# Reading a nanobody interface on a cyanobacterial diphosphokinase

Our starting design is a nanobody (VHH) modelled against a largely helical surface of 2-amino-4-hydroxy-6-hydroxymethyldihydropteridine diphosphokinase from Cyanophyceae. All the structures and effects on binding described here are computed, and none has been measured.

Target sequence: MAILERTDWTAIAVALGSNLGNRVKHLQQAIAQLAALSSIRRLQVSPVYQTPPVGPPQPDYYNACAIAETCLAPHDLLQQLQAIEAAAGRERLQHWGPRTLDLDLLLYGDRQIQTPDLTVPHPYLTQRAFVLIPLAAIAPDWVEPVTGEAIATLAQRLDSTGIERLGSMEALAESP

Starting nanobody: EVQLVESGGGLVQAGGSLRLSCVASGITIRGRLLAWYRQPPGNERDWVATILGSIILYADSVKGRFTVSRDNAKNTLYLQMNSLEPEDTATYYCWDFRSQIWGQGTLVTVSS

Residues are numbered sequentially along each chain, without an antibody numbering scheme.

The nanobody uses its three binding loops, CDR1 to CDR3, and part of its framework. Its CDR2 residues L52, I55 and L57, together with framework W47, lie along the target helix that runs from K25 to A36. In CDR1, R32 and L33 meet the target's helical E170, while R30 rests against E174 in the loop just beyond. From CDR3, R98 forms a salt bridge with E170, and F97 leans on target L43 and V45.

Each new design is compared with its parent, the best design up to that point.

## CDR1 and the turn of CDR2

What happens with L33Y, which puts a tyrosine in place of a CDR1 leucine?

Prediction: Binding is much weaker than in the parent. Binder L33 has a backbone hydrogen bond with target E170, and with tyrosine here the nanobody has no reliable modelled position on the target. A backbone bond does not itself require leucine, so the likelier difficulty is finding room for the larger ring.

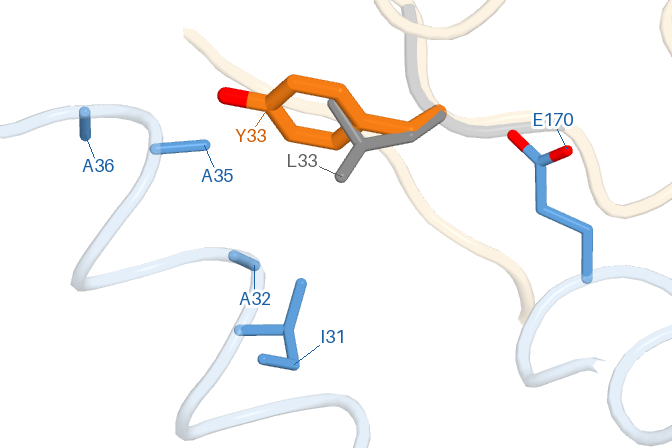
The L33Y variant laid onto the parent's pose near target I31, A32, A35, A36 and E170, with the old side chain gray, the new one orange and target residues blue. Throughout, dashed lines are the polar contacts of just the one model drawn; the text follows the consensus of the predictions, so the two can differ.

How does the nanobody respond to G31Y in CDR1 together with S54E in CDR2?

Prediction: Affinity is far lower. In the parent, G31 only grazes target E170, A173 and E174, and S54 just reaches target K25. The new design has no dependable placement. Tyrosine may crowd a spot that suits glycine, but either replacement could be responsible.

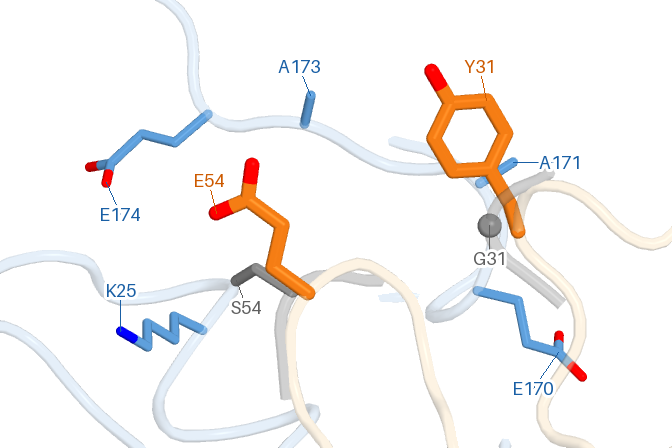
G31Y and S54E, with target K25, E170, A173 and E174.

Suppose CDR2 takes G53W, exchanging the smallest residue for the largest. What follows?

Prediction: This design binds much more weakly. Binder G53 makes only glancing contact with target A173, and the tryptophan version cannot be placed with confidence. The loop may need either glycine's small size or the backbone angles it allows.

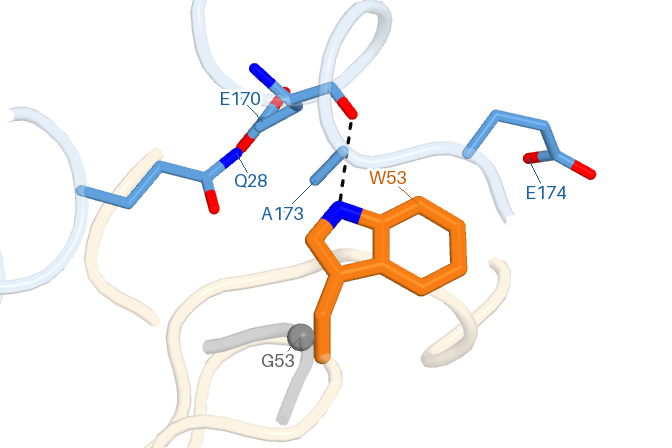
G53W beside target Q28, E170, A173 and E174.

And what of S54D alone, placing a short acidic side chain in CDR2?

Prediction: Binding is stronger, and S54D is carried forward. The old serine brushes target K25, while the aspartate has no persistent contact with the target, so direct contacts do not explain the gain. Longer-range attraction to the lysine or an effect on loop shape is possible. The earlier glutamate came with G31Y and gives no clean comparison.

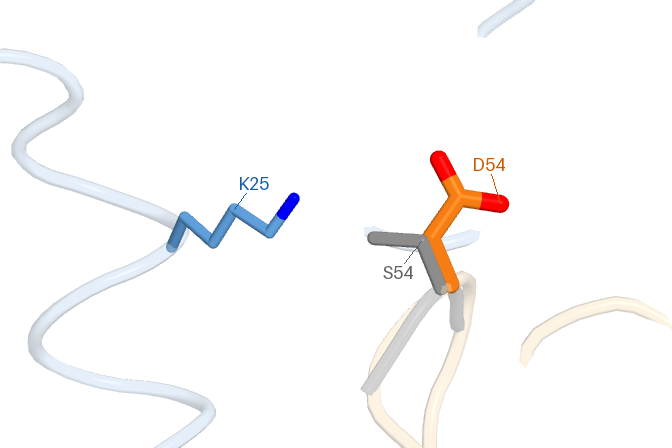
S54D and target K25.

## Along the helix and its neighbouring loops

What do we expect from R30K in CDR1 combined with F97R in CDR3?

Prediction: Affinity falls far below the parent's. There, R30 donates a hydrogen bond to the backbone of target E174, and F97 lies against target L43. After the replacements, no trustworthy bound arrangement emerges. Lysine keeps the charge but has less reach than arginine, while F97R brings a charge to a hydrophobic contact. Either could contribute.

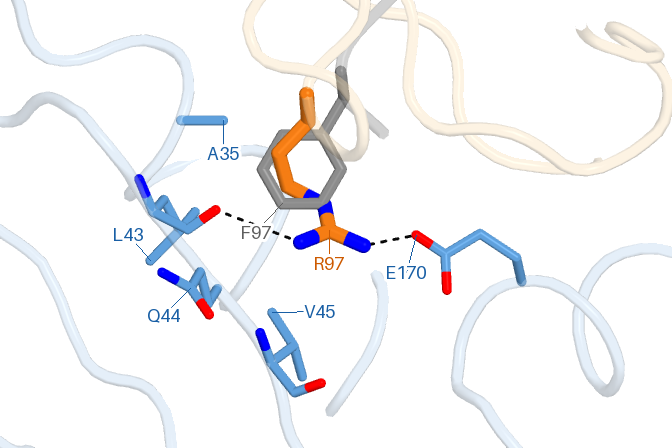
F97R among target A35, L43, Q44, V45 and E170.

Consider I55M in CDR2 with R98H in CDR3. Which way does binding move?

Prediction: It becomes much weaker. In this parent, I55 sits against K25, Q28 and Q29 of the target helix, and R98 only skims target E170. The design's position on the target is now uncertain. Methionine trades a branched shape for a flexible one, and histidine is shorter than arginine and usually neutral, but we cannot separate their effects.

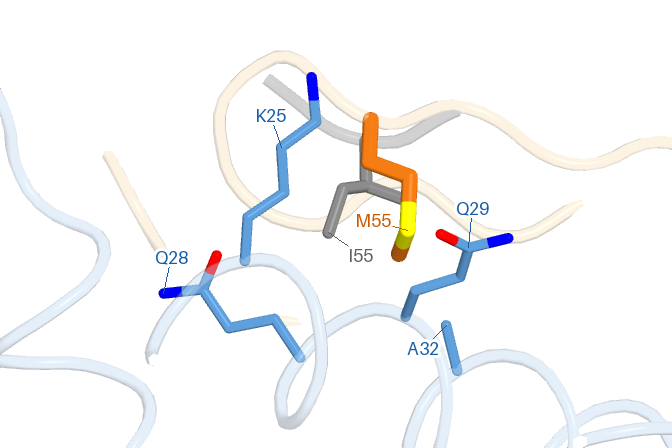
I55M with target K25, Q28, Q29 and A32.

What about I55V on its own, which shortens that CDR2 side chain by one carbon?

Prediction: Much lower affinity results. Valine still meets target K25 and Q29 but gives up isoleucine's contact with Q28. Binder D96 also ceases to sit close to the similarly charged target E170, which should if anything help. The lost helix contact may matter in this parent, though it is a thin explanation for so large a drop.

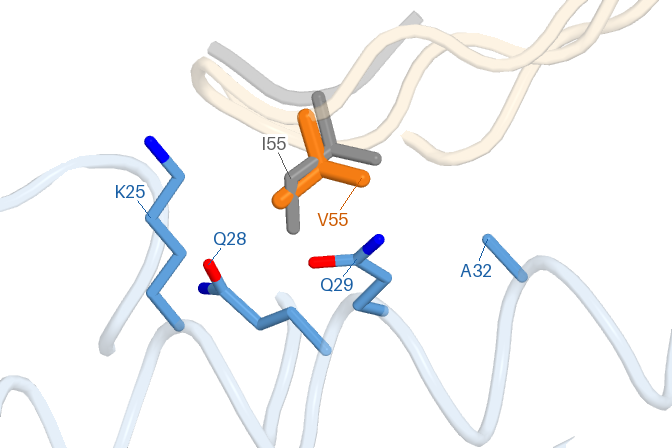
I55V facing target K25, Q28, Q29 and A32.

In CDR3, F97L keeps the side chain hydrophobic and removes its ring. How does that fare?

Prediction: The design is a far weaker binder. Like phenylalanine, leucine contacts target L43. There are even new contacts elsewhere: binder R32 against target E170, binder L33 against target I31, and a hydrogen bond from binder Y37 to the backbone of target A35. These changes do not account for the loss, and they show that added contacts need not raise predicted affinity.

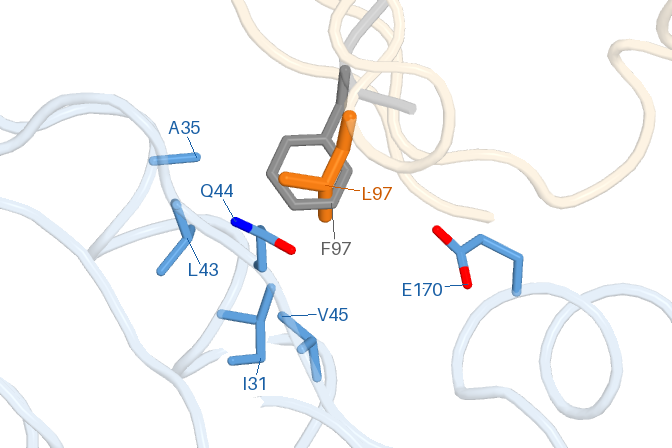
F97L near target I31, A35, L43, Q44, V45 and E170.

Now pair R30M in CDR1 with T50F in CDR2. What do these more hydrophobic side chains do?

Prediction: Binding weakens sharply. The parent's R30 hydrogen-bonds to the backbone of target E174, and its T50 lightly touches target A32 and A36. The new complex cannot be modelled reliably. Methionine's side chain cannot supply that hydrogen bond, and phenylalanine may be too bulky beside the helix, so both replacements are suspects.

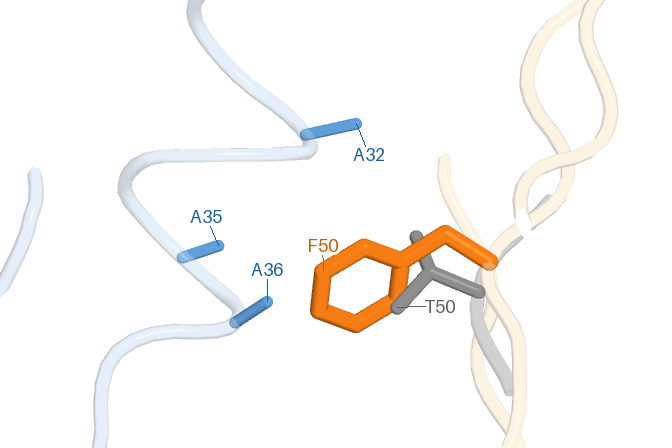
T50F opposite target A32, A35 and A36.

What is the effect of Q100E, which turns a CDR3 amide into an acid?

Prediction: Affinity is higher, and Q100E joins S54D in the parent. The glutamine has no lasting target contact, whereas the glutamate lies against R42 in a target loop and forms a salt bridge with it. This pairing of opposite charges is the likeliest source of the gain.

The interface also shifts. Binder L52 leaves target E170 and gains I31 and M169, and binder F97 gains a backbone hydrogen bond with target Q44. Target E170 loses both its hydrogen bond with binder L33 and its unfavorable closeness to binder D96.

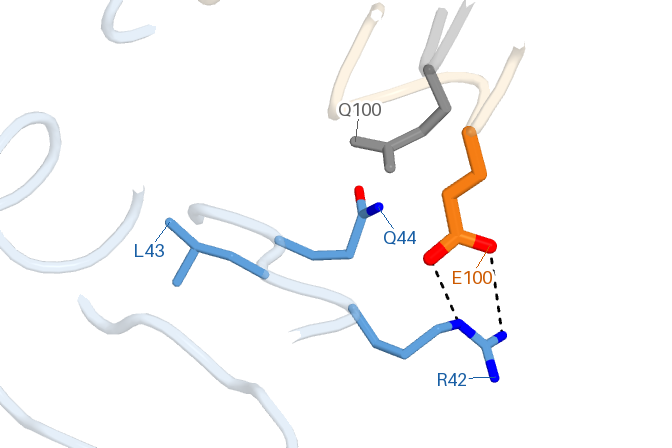
Q100E with target R42, L43 and Q44.

## The CDR2 face and its flanking loops

With that parent in hand, what comes of L57F in CDR2 and F97Y in CDR3?

Prediction: The pair gives much weaker binding. Binder F57 covers target A32 and Q33, as leucine does. Binder Y97 stays against target A35 and hydrogen-bonds to its backbone, but the backbone bonds from binder positions 97 and 98 to target Q44 disappear. Binder E44 also moves away from the like charge of target E5. A disturbed CDR3 may be the cost, although L57F cannot be excluded.

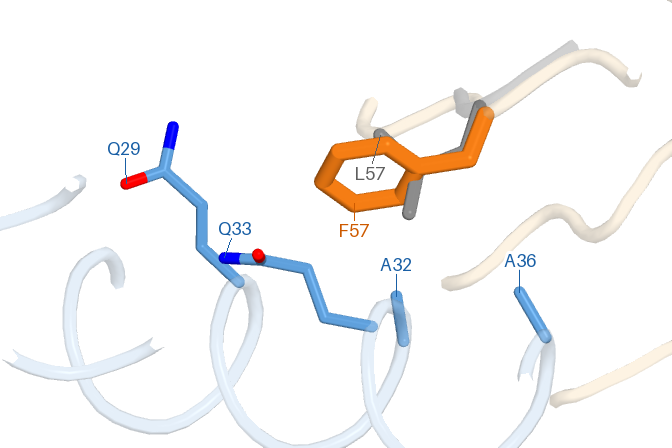
L57F alongside target Q29, A32, Q33 and A36.

What if asparagine enters both CDR1 and CDR2, through R30N and L52N?

Prediction: Affinity is far lower than the parent's. By now R30 only brushes target E170 and E174, while L52 nestles against target Q28, I31 and M169. The design has no convincing bound position. Putting a polar amide against hydrophobic isoleucine and methionine is a plausible cause, but L52N is not tested alone.

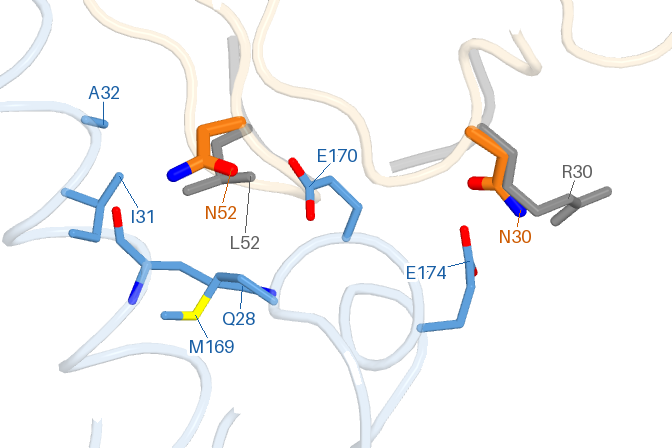
The L52N and R30N variant laid onto the parent's pose, with target Q28, I31, A32, M169, E170 and E174.

How does CDR2 take T50I and I55V together?

Prediction: Stronger binding results, and both replacements are kept. Where T50 rests on target A32, I50 spreads across A32, A35 and A36, whose small methyl side chains suit a hydrophobic partner. V55 retains target Q28 and Q29 but lets go of K25. Binder W47 gains a hydrogen bond to the backbone of target A36. Binder R98 loses its backbone bond with target Q44, and binder E44 no longer lies near target E5.

Recall that I55V alone greatly lowers predicted affinity in an earlier parent. Here it has both I50 and E100 for company, and it keeps the Q28 contact. The better fit of I50 may compensate for the shorter side chain, but the credit belongs to the pair.

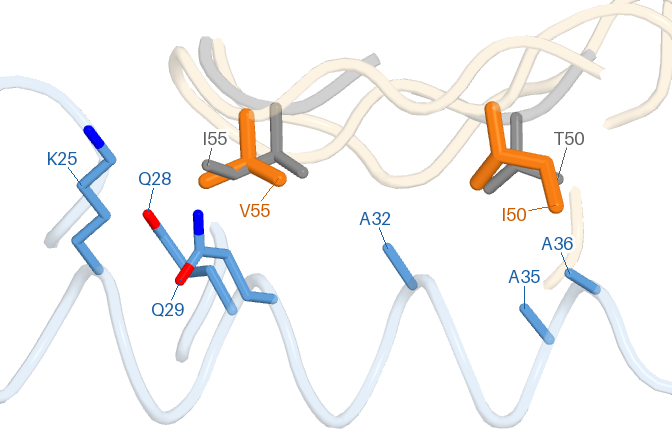
I55V and T50I along target K25, Q28, Q29, A32, A35 and A36.

What follows from G53L in CDR2 with R98K in CDR3?

Prediction: Binding is much weaker. The parent's G53 grazes target Q28 and A173, whereas leucine presses against target E170. Lysine, despite its positive charge, loses R98's salt bridge with E170 and finds no stable partner. Binder V55 gains target K25, but binder R32 loses E170 and binder L52 loses M169. Disruption around E170 seems likely, and either replacement could cause it.

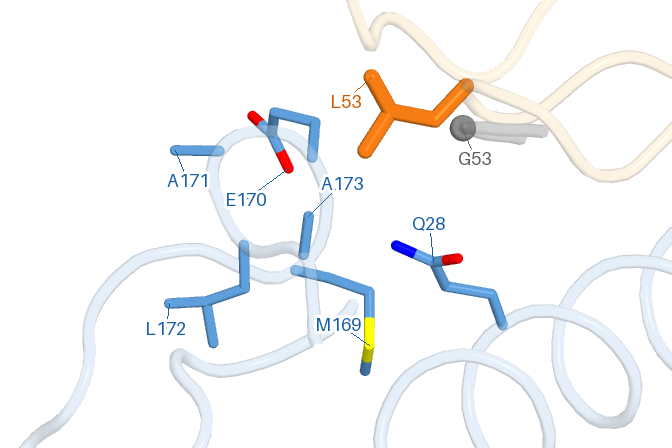
G53L near target Q28, M169, E170 and A173.

What does V55L do, making this CDR2 side chain longer and moving its branch outward?

Prediction: Affinity drops steeply. Valine contacts target Q28 and Q29, but leucine keeps only Q29, and binder R32 loses its contact with target E170. Leucine and isoleucine are the same size, which suggests that the position of the branch matters against this helix.

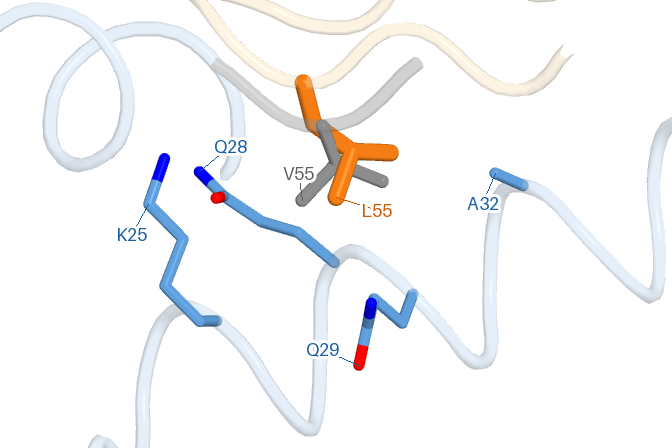
V55L with target K25, Q28, Q29 and A32.

## The whole interface

The best design overall carries T50I, S54D, I55V and Q100E. Its predicted binding is much stronger than the starting design's, and its interface is modelled with confidence.

Final nanobody: EVQLVESGGGLVQAGGSLRLSCVASGITIRGRLLAWYRQPPGNERDWVAIILGDVILYADSVKGRFTVSRDNAKNTLYLQMNSLEPEDTATYYCWDFRSEIWGQGTLVTVSS

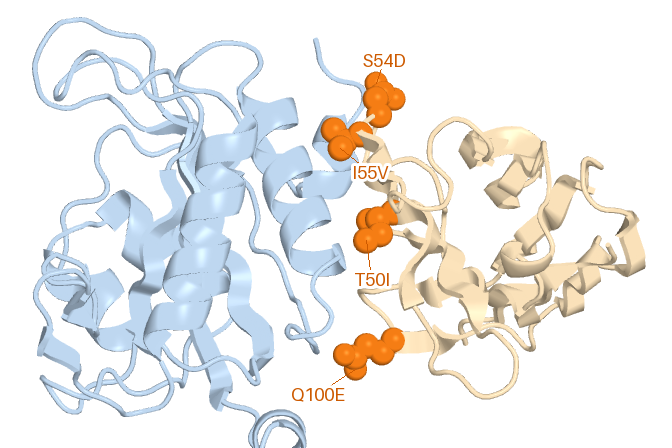
The whole final complex, with the target pale blue, the binder pale orange and the side chains that differ from the start as orange spheres.

What does this target want from a binder? Along its helix from Q28 to A36, the predictions favor a close-fitting, mostly aliphatic face. Binder I50 covers the target's alanines, L52 meets Q28, I31 and M169, and L57 lies on A32 and Q33, with framework W47 against A36. At binder position 55, they favor a side chain that branches near the backbone and keeps contact with target Q28, which valine does only in the design context that includes I50 and E100.

Around that face, the predictions favor complementary charges: binder E100 for target R42, binder R98 and R32 for target E170, and binder R30 near target E174. They also favor the binder's F97 against target A35, and its D54 despite the lack of a steady contact.

The predictions argue against bulky replacements at binder G31, L33 and G53, aromatic rings at 50 and 57, a polar residue at 52, and the replacements tried at R30, F97 and R98. Many of these cautions come from paired replacements, so the firmest are those tested alone: L33Y, G53W, F97L and V55L, along with I55V in the parent that lacks I50 and E100.